Mutational analysis of a nanobody designed against a ubiquitin-60S ribosomal protein L40-like target

The starting design is a 123-residue nanobody (VHH) modelled against one face of the ubiquitin-60S ribosomal protein L40-like protein of Batoidea. All structures and binding effects described here are computed and would need experiments to confirm them.

Target sequence: MGKTYQVFVNGLKGKTNTIDIGESEDDFKRMTVLSLKKKVVEKVLSEVGDTCDLRLLFSNEQLEDKKTLADYGIQDRSTILAVLGLVGGGMYSE

Starting nanobody: QVQLQESGGGLVQPGGSLRLSCAASGDAFSLYNFGWYRQAPGHQRELVAVKTSRGNELYTESVKGRFTISRDNARKMVYLQMNSLKPEDTAVYYCNAARYSGSGGGGGEEQYWGQGTQVTVSS

Co-folded model of the target and the binder:
Amino acid sequence: MGKTYQVFVNGLKGKTNTIDIGESEDDFKRMTVLSLKKKVVEKVLSEVGDTCDLRLLFSNEQLEDKKTLADYGIQDRSTILAVLGLVGGGMYSE
Amino acid sequence: QVQLQESGGGLVQPGGSLRLSCAASGDAFSLYNFGWYRQAPGHQRELVAVKTSRGNELYTESVKGRFTISRDNARKMVYLQMNSLKPEDTAVYYCNAARYSGSGGGGGEEQYWGQGTQVTVSS
């Protein structure tokens, strides 16, 4: 009985993909980045290998798997950037 | 409110170098995460590099080792040093500033884009 909470994901297959999260604000806020990555893989990525190194960014910051959407200020209908890389790729530097 | 202006684009031969600049106006420069993005004709805009307010960097695979992002908080400038340029680097390059306020999701995202600067790599 409520609205569907969702995010938009850019950077894959040349289009914006809508990812439905759920109907509960609490479930949306508690969703981990890892869970979001799994939803993105399931809905959008059919050509990616079994060890895809998917990175998500919000506000030019790479999202950590164990953090939640709320930890990054991600809200219903926020836009998230997805970037594909090699397994073990994507390094920070000073 | 932040306004961004890119400069430093131009025509360069393969193997050459260019340094892009992004001048930012407005308050709180040091709190923003900056990124360089590019868009080639017929392609979607893609990430090139980010530099967060804490100093973390991330580069797209095709530019690692050739491009370096940097920022100067005192002068409110962001730079992209581009070395060993290739024809596939030809694109309009955009500066982007973004942040979110309030941990735990209490604030909103702010995001600002520049107008872009053309980089053309051809012989």

Numbering is sequential along each chain and follows no antibody scheme. The nanobody surrounds the target loop containing F58, S59 and N60. Binder N33, Y37 and N96 hydrogen-bond to target N60, and binder V50 rests against it. In CDR3, A98 and E109 meet target S59, and Y100 lies against target F58 and Y72. Framework Y37 and L47 cover target L81, while framework Q44 bonds to the backbone of target G14. Each variant is built on the best design so far, the incumbent, and compared with it.

Variant 1. Model output for G55Y/N56V/E57V: greatly impaired binding. In CDR2, G55 and N56 make no stable target contact, while E57 hydrogen-bonds to S93 in the target's tail. The variant cannot be placed reliably. Valine cannot make that side-chain bond, and replacing glycine may strain the CDR2 turn, but the effects are not separable. The starting design remains the incumbent.

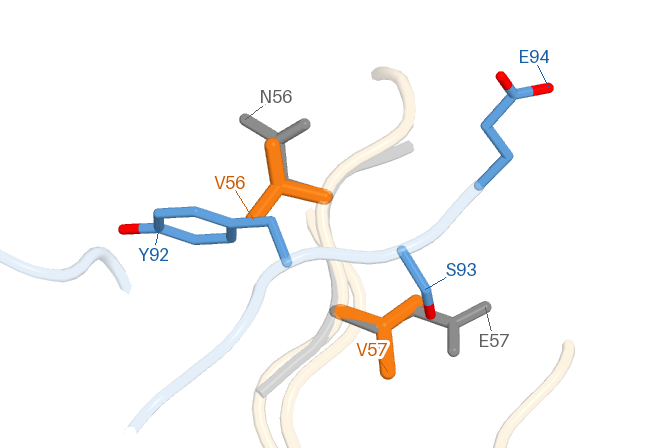
E57V and N56V laid onto the incumbent's pose near target Y92, S93 and E94, with old side chains gray, new ones orange and target residues blue. Here and below, any dashes link polar atoms that lie close in one sampled model; the description keeps to bonds found in a majority of the models.

Variant 2. Should the binder carry L31S/G102S/G107P, its affinity is predicted to rise. Position 31 in CDR1 and position 102 in CDR3 have no lasting target contact before or after, and CDR3 position 107 only grazes target Q75 as either residue. The contacts do not explain the gain, although replacing glycines may stiffen this flexible loop. All three mutations carry forward.

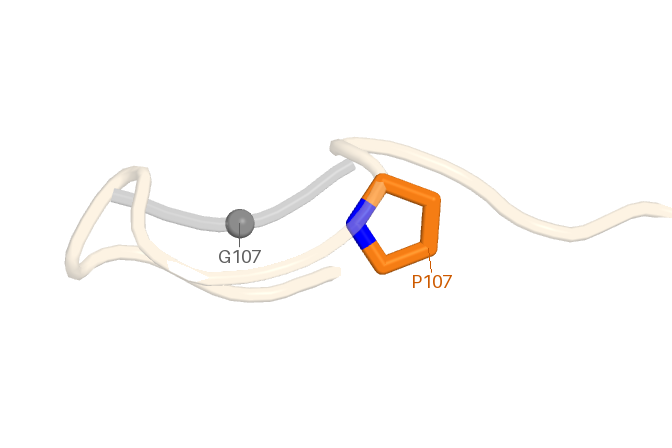
G107P, with the previous binder laid onto the new pose and no target residue close enough to draw.

Variant 3. F34Y/L58F sharply weakens predicted binding. F34 in CDR1 only brushes target N60, while L58 in CDR2 nestles against target Q62, L86 and G88. No dependable binding geometry emerges. A rigid ring may fit poorly in the leucine's place, or the added hydroxyl at 34 may disturb the nanobody's core. The incumbent is retained.

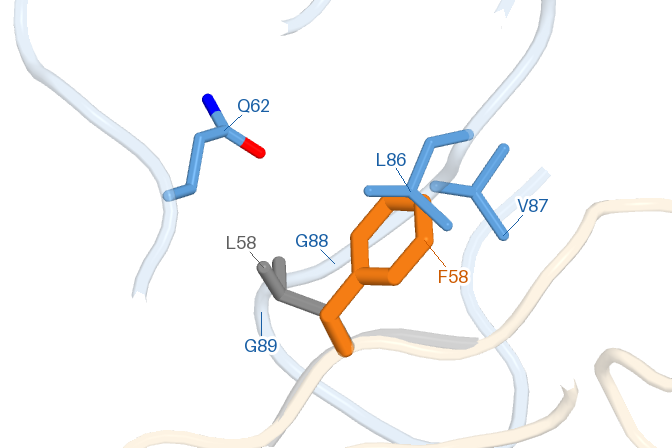
L58F laid onto the incumbent's pose, with target Q62, L86, V87, G88 and G89.

Variant 4. If Y59N/G108T is introduced, binding is expected to weaken greatly. Y59 in CDR2 forms a main-chain hydrogen bond with target V87, whereas the asparagine holds no steady contact. In CDR3, threonine at 108 leans on target Q75, which glycine only skims. Neither change clearly accounts for so large a loss, and both mutations are discarded.

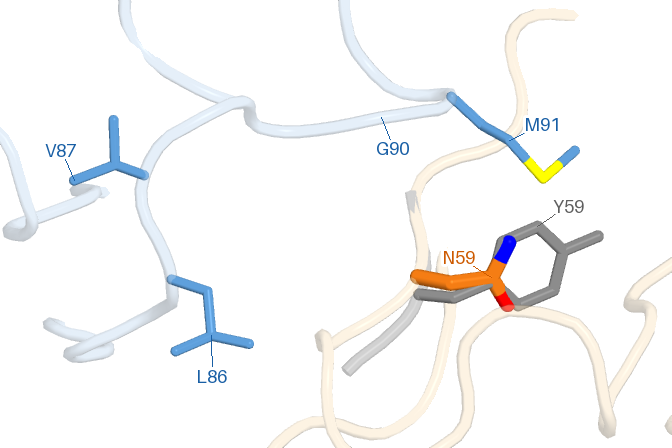
Y59N beside target L86, V87, G90 and M91.

Variant 5. Model output for R99Q/S101T: much poorer binding. These CDR3 residues flank Y100, with R99 marginally touching target S59 and S101 marginally touching target G73. The variant's placement is uncertain. Such faint contacts explain little, but removing a charge and adding a branched side chain may alter how the loop presents Y100. The incumbent stands.

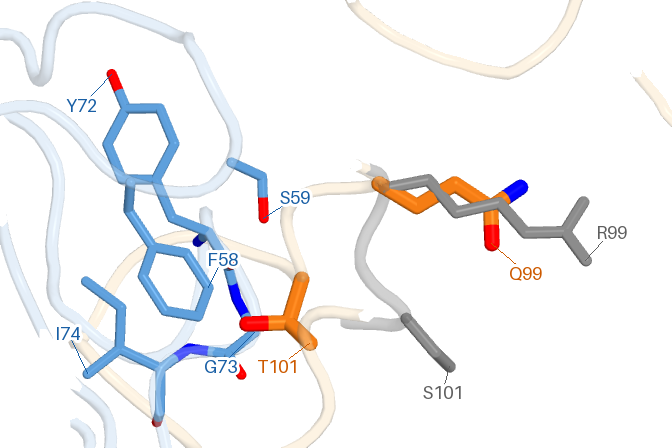
S101T and R99Q laid onto the incumbent's pose, with target F58, S59, Y72, G73 and I74.

Variant 6. Should the binder carry A28S/Q111R, its computed affinity rises. CDR1 position 28 has no regular target contact as either residue. In CDR3, Q111 also has none, but the longer arginine reaches target N60 and hydrogen-bonds to it. Binder V50 gains contact with target L57, Y100 with target E61, and P107 with target R77. The arginine is the more plausible contributor, though it is not tested alone. Both mutations join the incumbent.

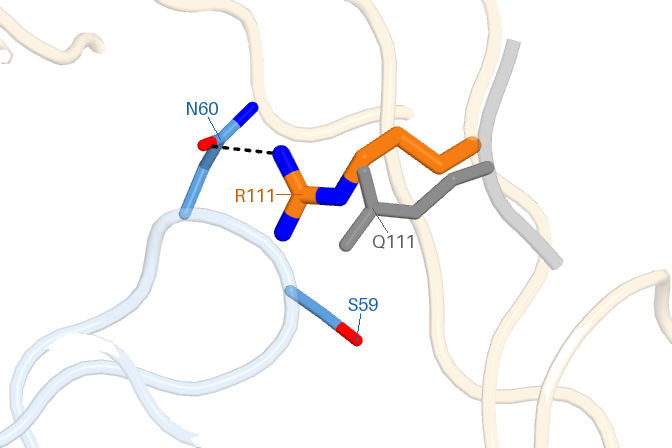
Q111R beside target S59 and N60.

Variant 7. T52K/N96L/E109T severely weakens modelled binding. T52 in CDR2 sits against target E61. In CDR3, N96 hydrogen-bonds to target N60, and E109 lies on target F58 while bonding to S59 and its backbone. No credible complex results. Leucine lacks the asparagine's amide and threonine lacks the glutamate's reach, so the central polar network probably suffers. None of the three is kept.

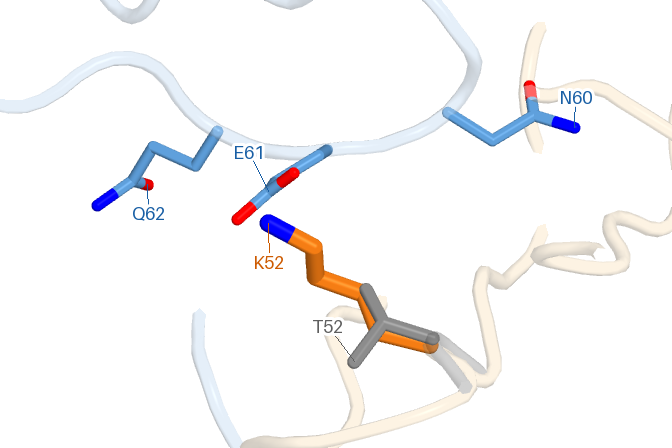
T52K laid onto the incumbent's pose, with target N60, E61 and Q62.

Variant 8. If P107L/G108E is introduced, predicted binding falls steeply. P107 now rests on target R77 and S78, with its backbone hydrogen-bonded to S78, and G108 passes close to target F58, G73, Q75 and S78. The variant finds no well-defined position. Leucine releases the proline's constraint, and glutamate adds bulk and charge where space appears limited. The incumbent is unchanged.

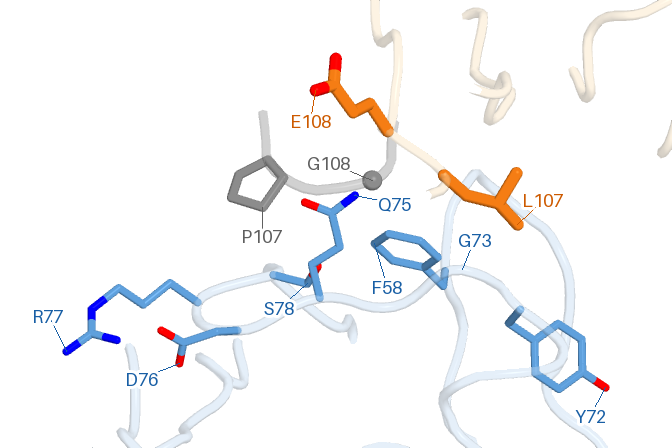
P107L and G108E laid onto the incumbent's pose, with target F58, Y72, G73 and Q75 through S78.

Variant 9. Model output for G35F/E57K: strongly impaired binding. G35 in CDR1 lies at the edge of target N60, and E57 in CDR2 now touches target G90. The variant cannot be positioned with confidence. A phenyl ring at 35 could crowd the space that receives N60, though the charge reversal at 57 may also contribute. Both are dropped.

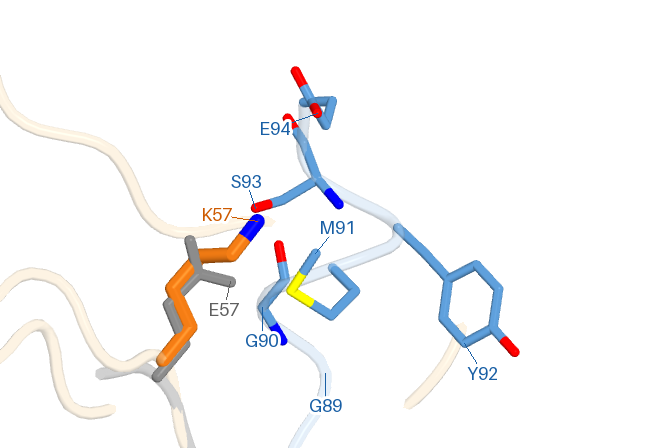
E57K laid onto the incumbent's pose, with target G89 through E94.

Variant 10. Should the binder carry Y59H/G106F, its affinity is expected to increase. Histidine at 59 gives up the main-chain bond to target V87, and CDR3 position 106 has no persistent target contact before or after. Elsewhere, binder L47 gains contact with target L57, and the G108 backbone bonds to target Q75. The benefit therefore appears indirect. The V87 bond seems dispensable, so its loss alone is unlikely to explain variant 4. Both mutations carry forward.

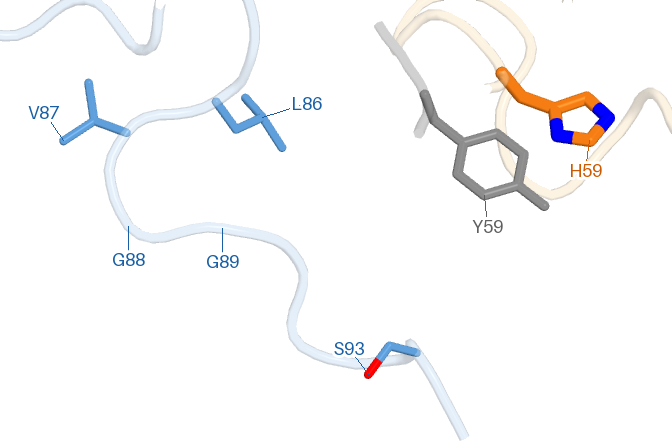
Y59H with target L86 through G89 and S93.

Variant 11. F34Y/T52R markedly weakens predicted binding. Position 34 still only grazes target N60, while arginine at 52 keeps the contact with target E61 and adds a salt bridge to it. The nanobody shifts, however. Binder P107 loses its contact with target R77 and its bond to S78, and the binder's own E61 leaves target G85. New backbone bonds from binder N96 to target N60 and from P107 to target Q75, plus E109 settling against target S59, apparently do not compensate. A well-matched charge pair need not improve the whole interface, and the incumbent stays.

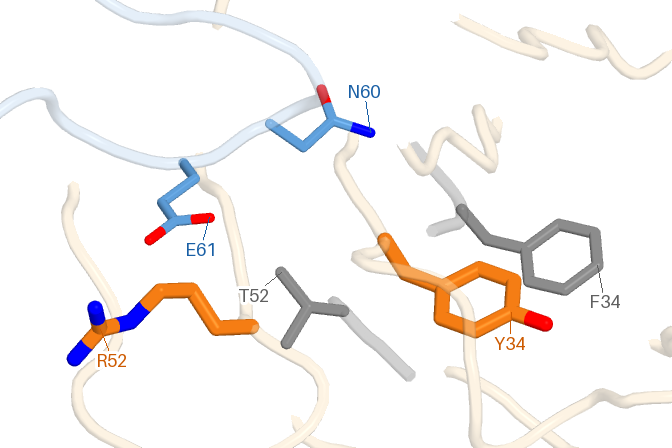
T52R and F34Y beside target N60 and E61.

Variant 12. If G35S/L58I is introduced, computed binding becomes far weaker. G35 borders target N60, and L58 rests against target Q62. No reliable arrangement is found for the variant. Even serine may be too large at 35, or the branching of isoleucine near the backbone may not suit 58. Neither mutation is retained.

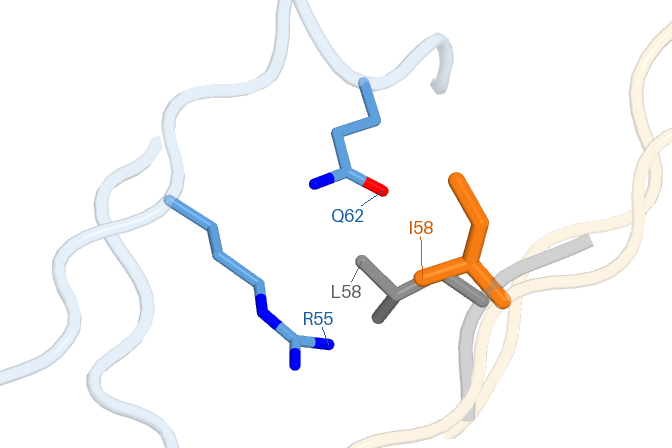
L58I laid onto the incumbent's pose, with target R55 and Q62.

Variant 13. Model output for N33F/F34L: severely impaired binding. N33 in CDR1 hydrogen-bonds to the backbone of target S59, lies against target N60 and bonds to it through its own backbone. F34 touches N60 only lightly. The binding mode becomes indeterminate, plausibly because phenylalanine puts a bulky nonpolar ring in place of a well-paired amide. The incumbent is kept.

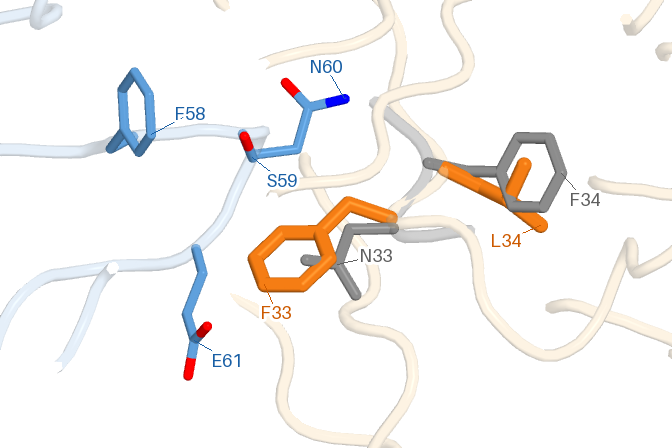
N33F and F34L laid onto the incumbent's pose, with target F58 through E61.

Variant 14. Should the binder carry G104S/G108Y, its predicted affinity drops sharply. CDR3 position 104 has no sustained target contact in either form. Tyrosine at 108 loses the glycine's backbone bond to target Q75 and gains nothing stable. The nanobody moves, separating binder L47 from target L57, T52 from target E61, and binder E61 from target G85. The ring may prevent the loop's close approach. Both mutations are discarded.

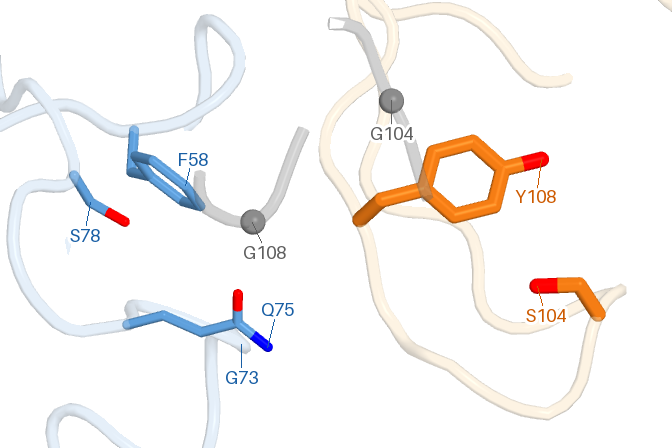
G108Y and G104S with target F58, G73, Q75 and S78.

Variant 15. N33T/G108Y greatly weakens modelled binding. It alters both the N33 hold on target S59 and N60 and the G108 backbone bond to target Q75, and yields no trustworthy placement. Threonine is polar but may be too short to replace the amide. Because G108Y also occurs in variant 14, the loss cannot be assigned to position 33. The incumbent stands.

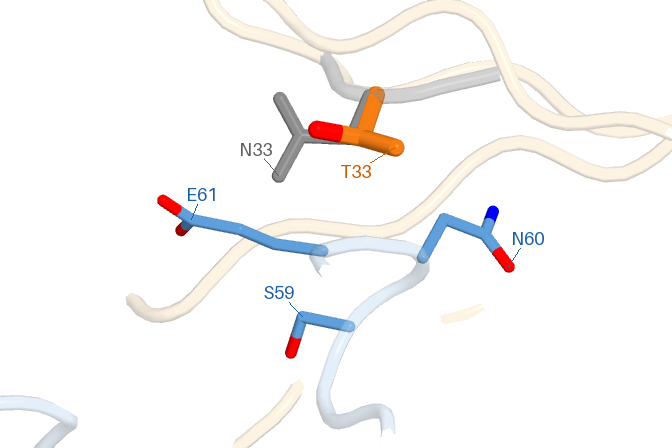
N33T laid onto the incumbent's pose, with target S59, N60 and E61.

Variant 16. If A97P/A98D is introduced, binding is predicted to deteriorate severely. At the base of CDR3, A97 skims target N60 and A98 fits against target S59. The variant's orientation is unresolved. Proline removes a backbone hydrogen-bond donor, and aspartate may bury a charge where a methyl group sits. Neither is adopted.

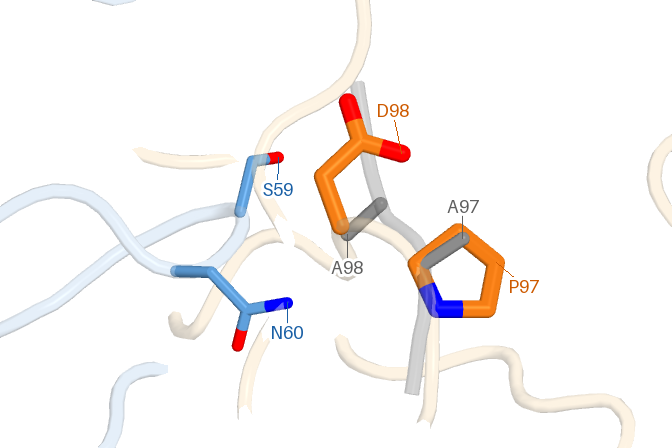
A98D and A97P laid onto the incumbent's pose, with target S59 and N60.

Variant 17. Model output for F34V/P107L/G108Y: far weaker binding. F34 lightly touches target N60, P107 holds target R77 and S78, and G108 bonds to target Q75. No convincing complex forms. Disruption of the proline-glycine segment would agree with variant 8, although the smaller valine at 34 could also loosen the fold. The incumbent is unchanged.

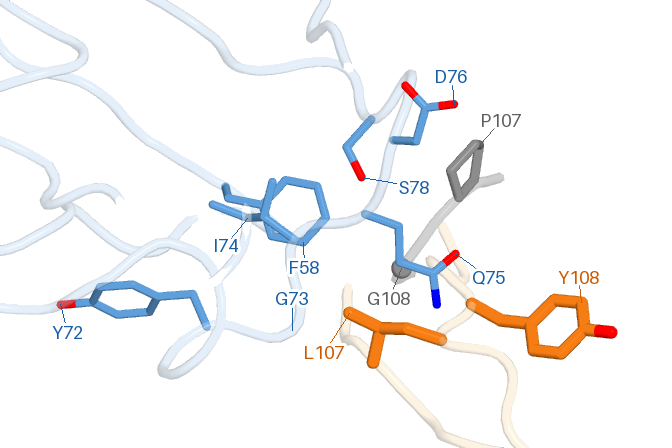
P107L and G108Y laid onto the incumbent's pose, with target F58, Y72 through D76, and S78.

The best design overall is variant 10, which differs from the start by A28S/L31S/Y59H/G102S/G106F/G107P/Q111R. It is predicted to bind far better than the starting design, and its interface is modelled with confidence.

Final nanobody: QVQLQESGGGLVQPGGSLRLSCAASGDSFSSYNFGWYRQAPGHQRELVAVKTSRGNELHTESVKGRFTISRDNARKMVYLQMNSLKPEDTAVYYCNAARYSSSGGFPGEERYWGQGTQVTVSS

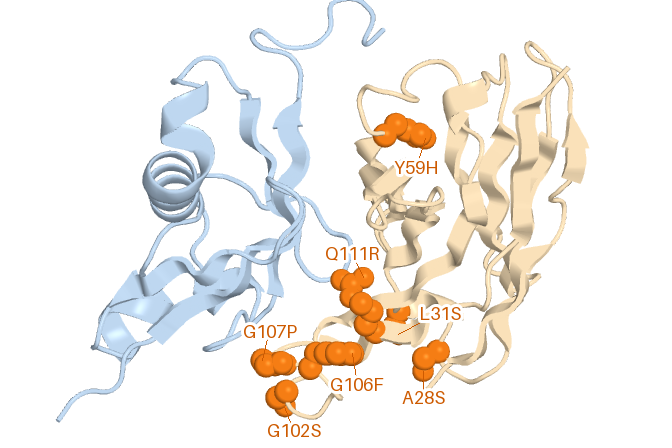
The final complex, with the target pale blue, the binder pale orange and side chains that differ from the start as orange spheres.

The predictions favor a binder that surrounds target S59 and N60 with hydrogen-bonding side chains: asparagine at 33 and 96, tyrosine at 37, glutamate at 109 and arginine at 111. Small residues at binder 35 and 98 leave room for this loop. Around it, nonpolar surface from binder Y37, L47 and V50 covers target L57 and L81, and Y100 meets target F58 and Y72 while bonding to target E61. Binder P107 and G108 bring the CDR3 backbone against target Q75 and S78. At the edges, binder Q44, T52, L58 and E61 meet target G14, E61, Q62 and G85 respectively.

The predictions disfavor variants that add a side chain at binder 35 or 108, put nonpolar residues at 33 or 96, place a long positive side chain at 52, or replace F34, E57, L58 or P107. Every mutation is tested in combination, so these preferences remain inferences. The favored variants alter positions with little prior side-chain contact and leave the polar center intact, although other peripheral changes fare badly, so a faint contact does not mean that a position is free to change.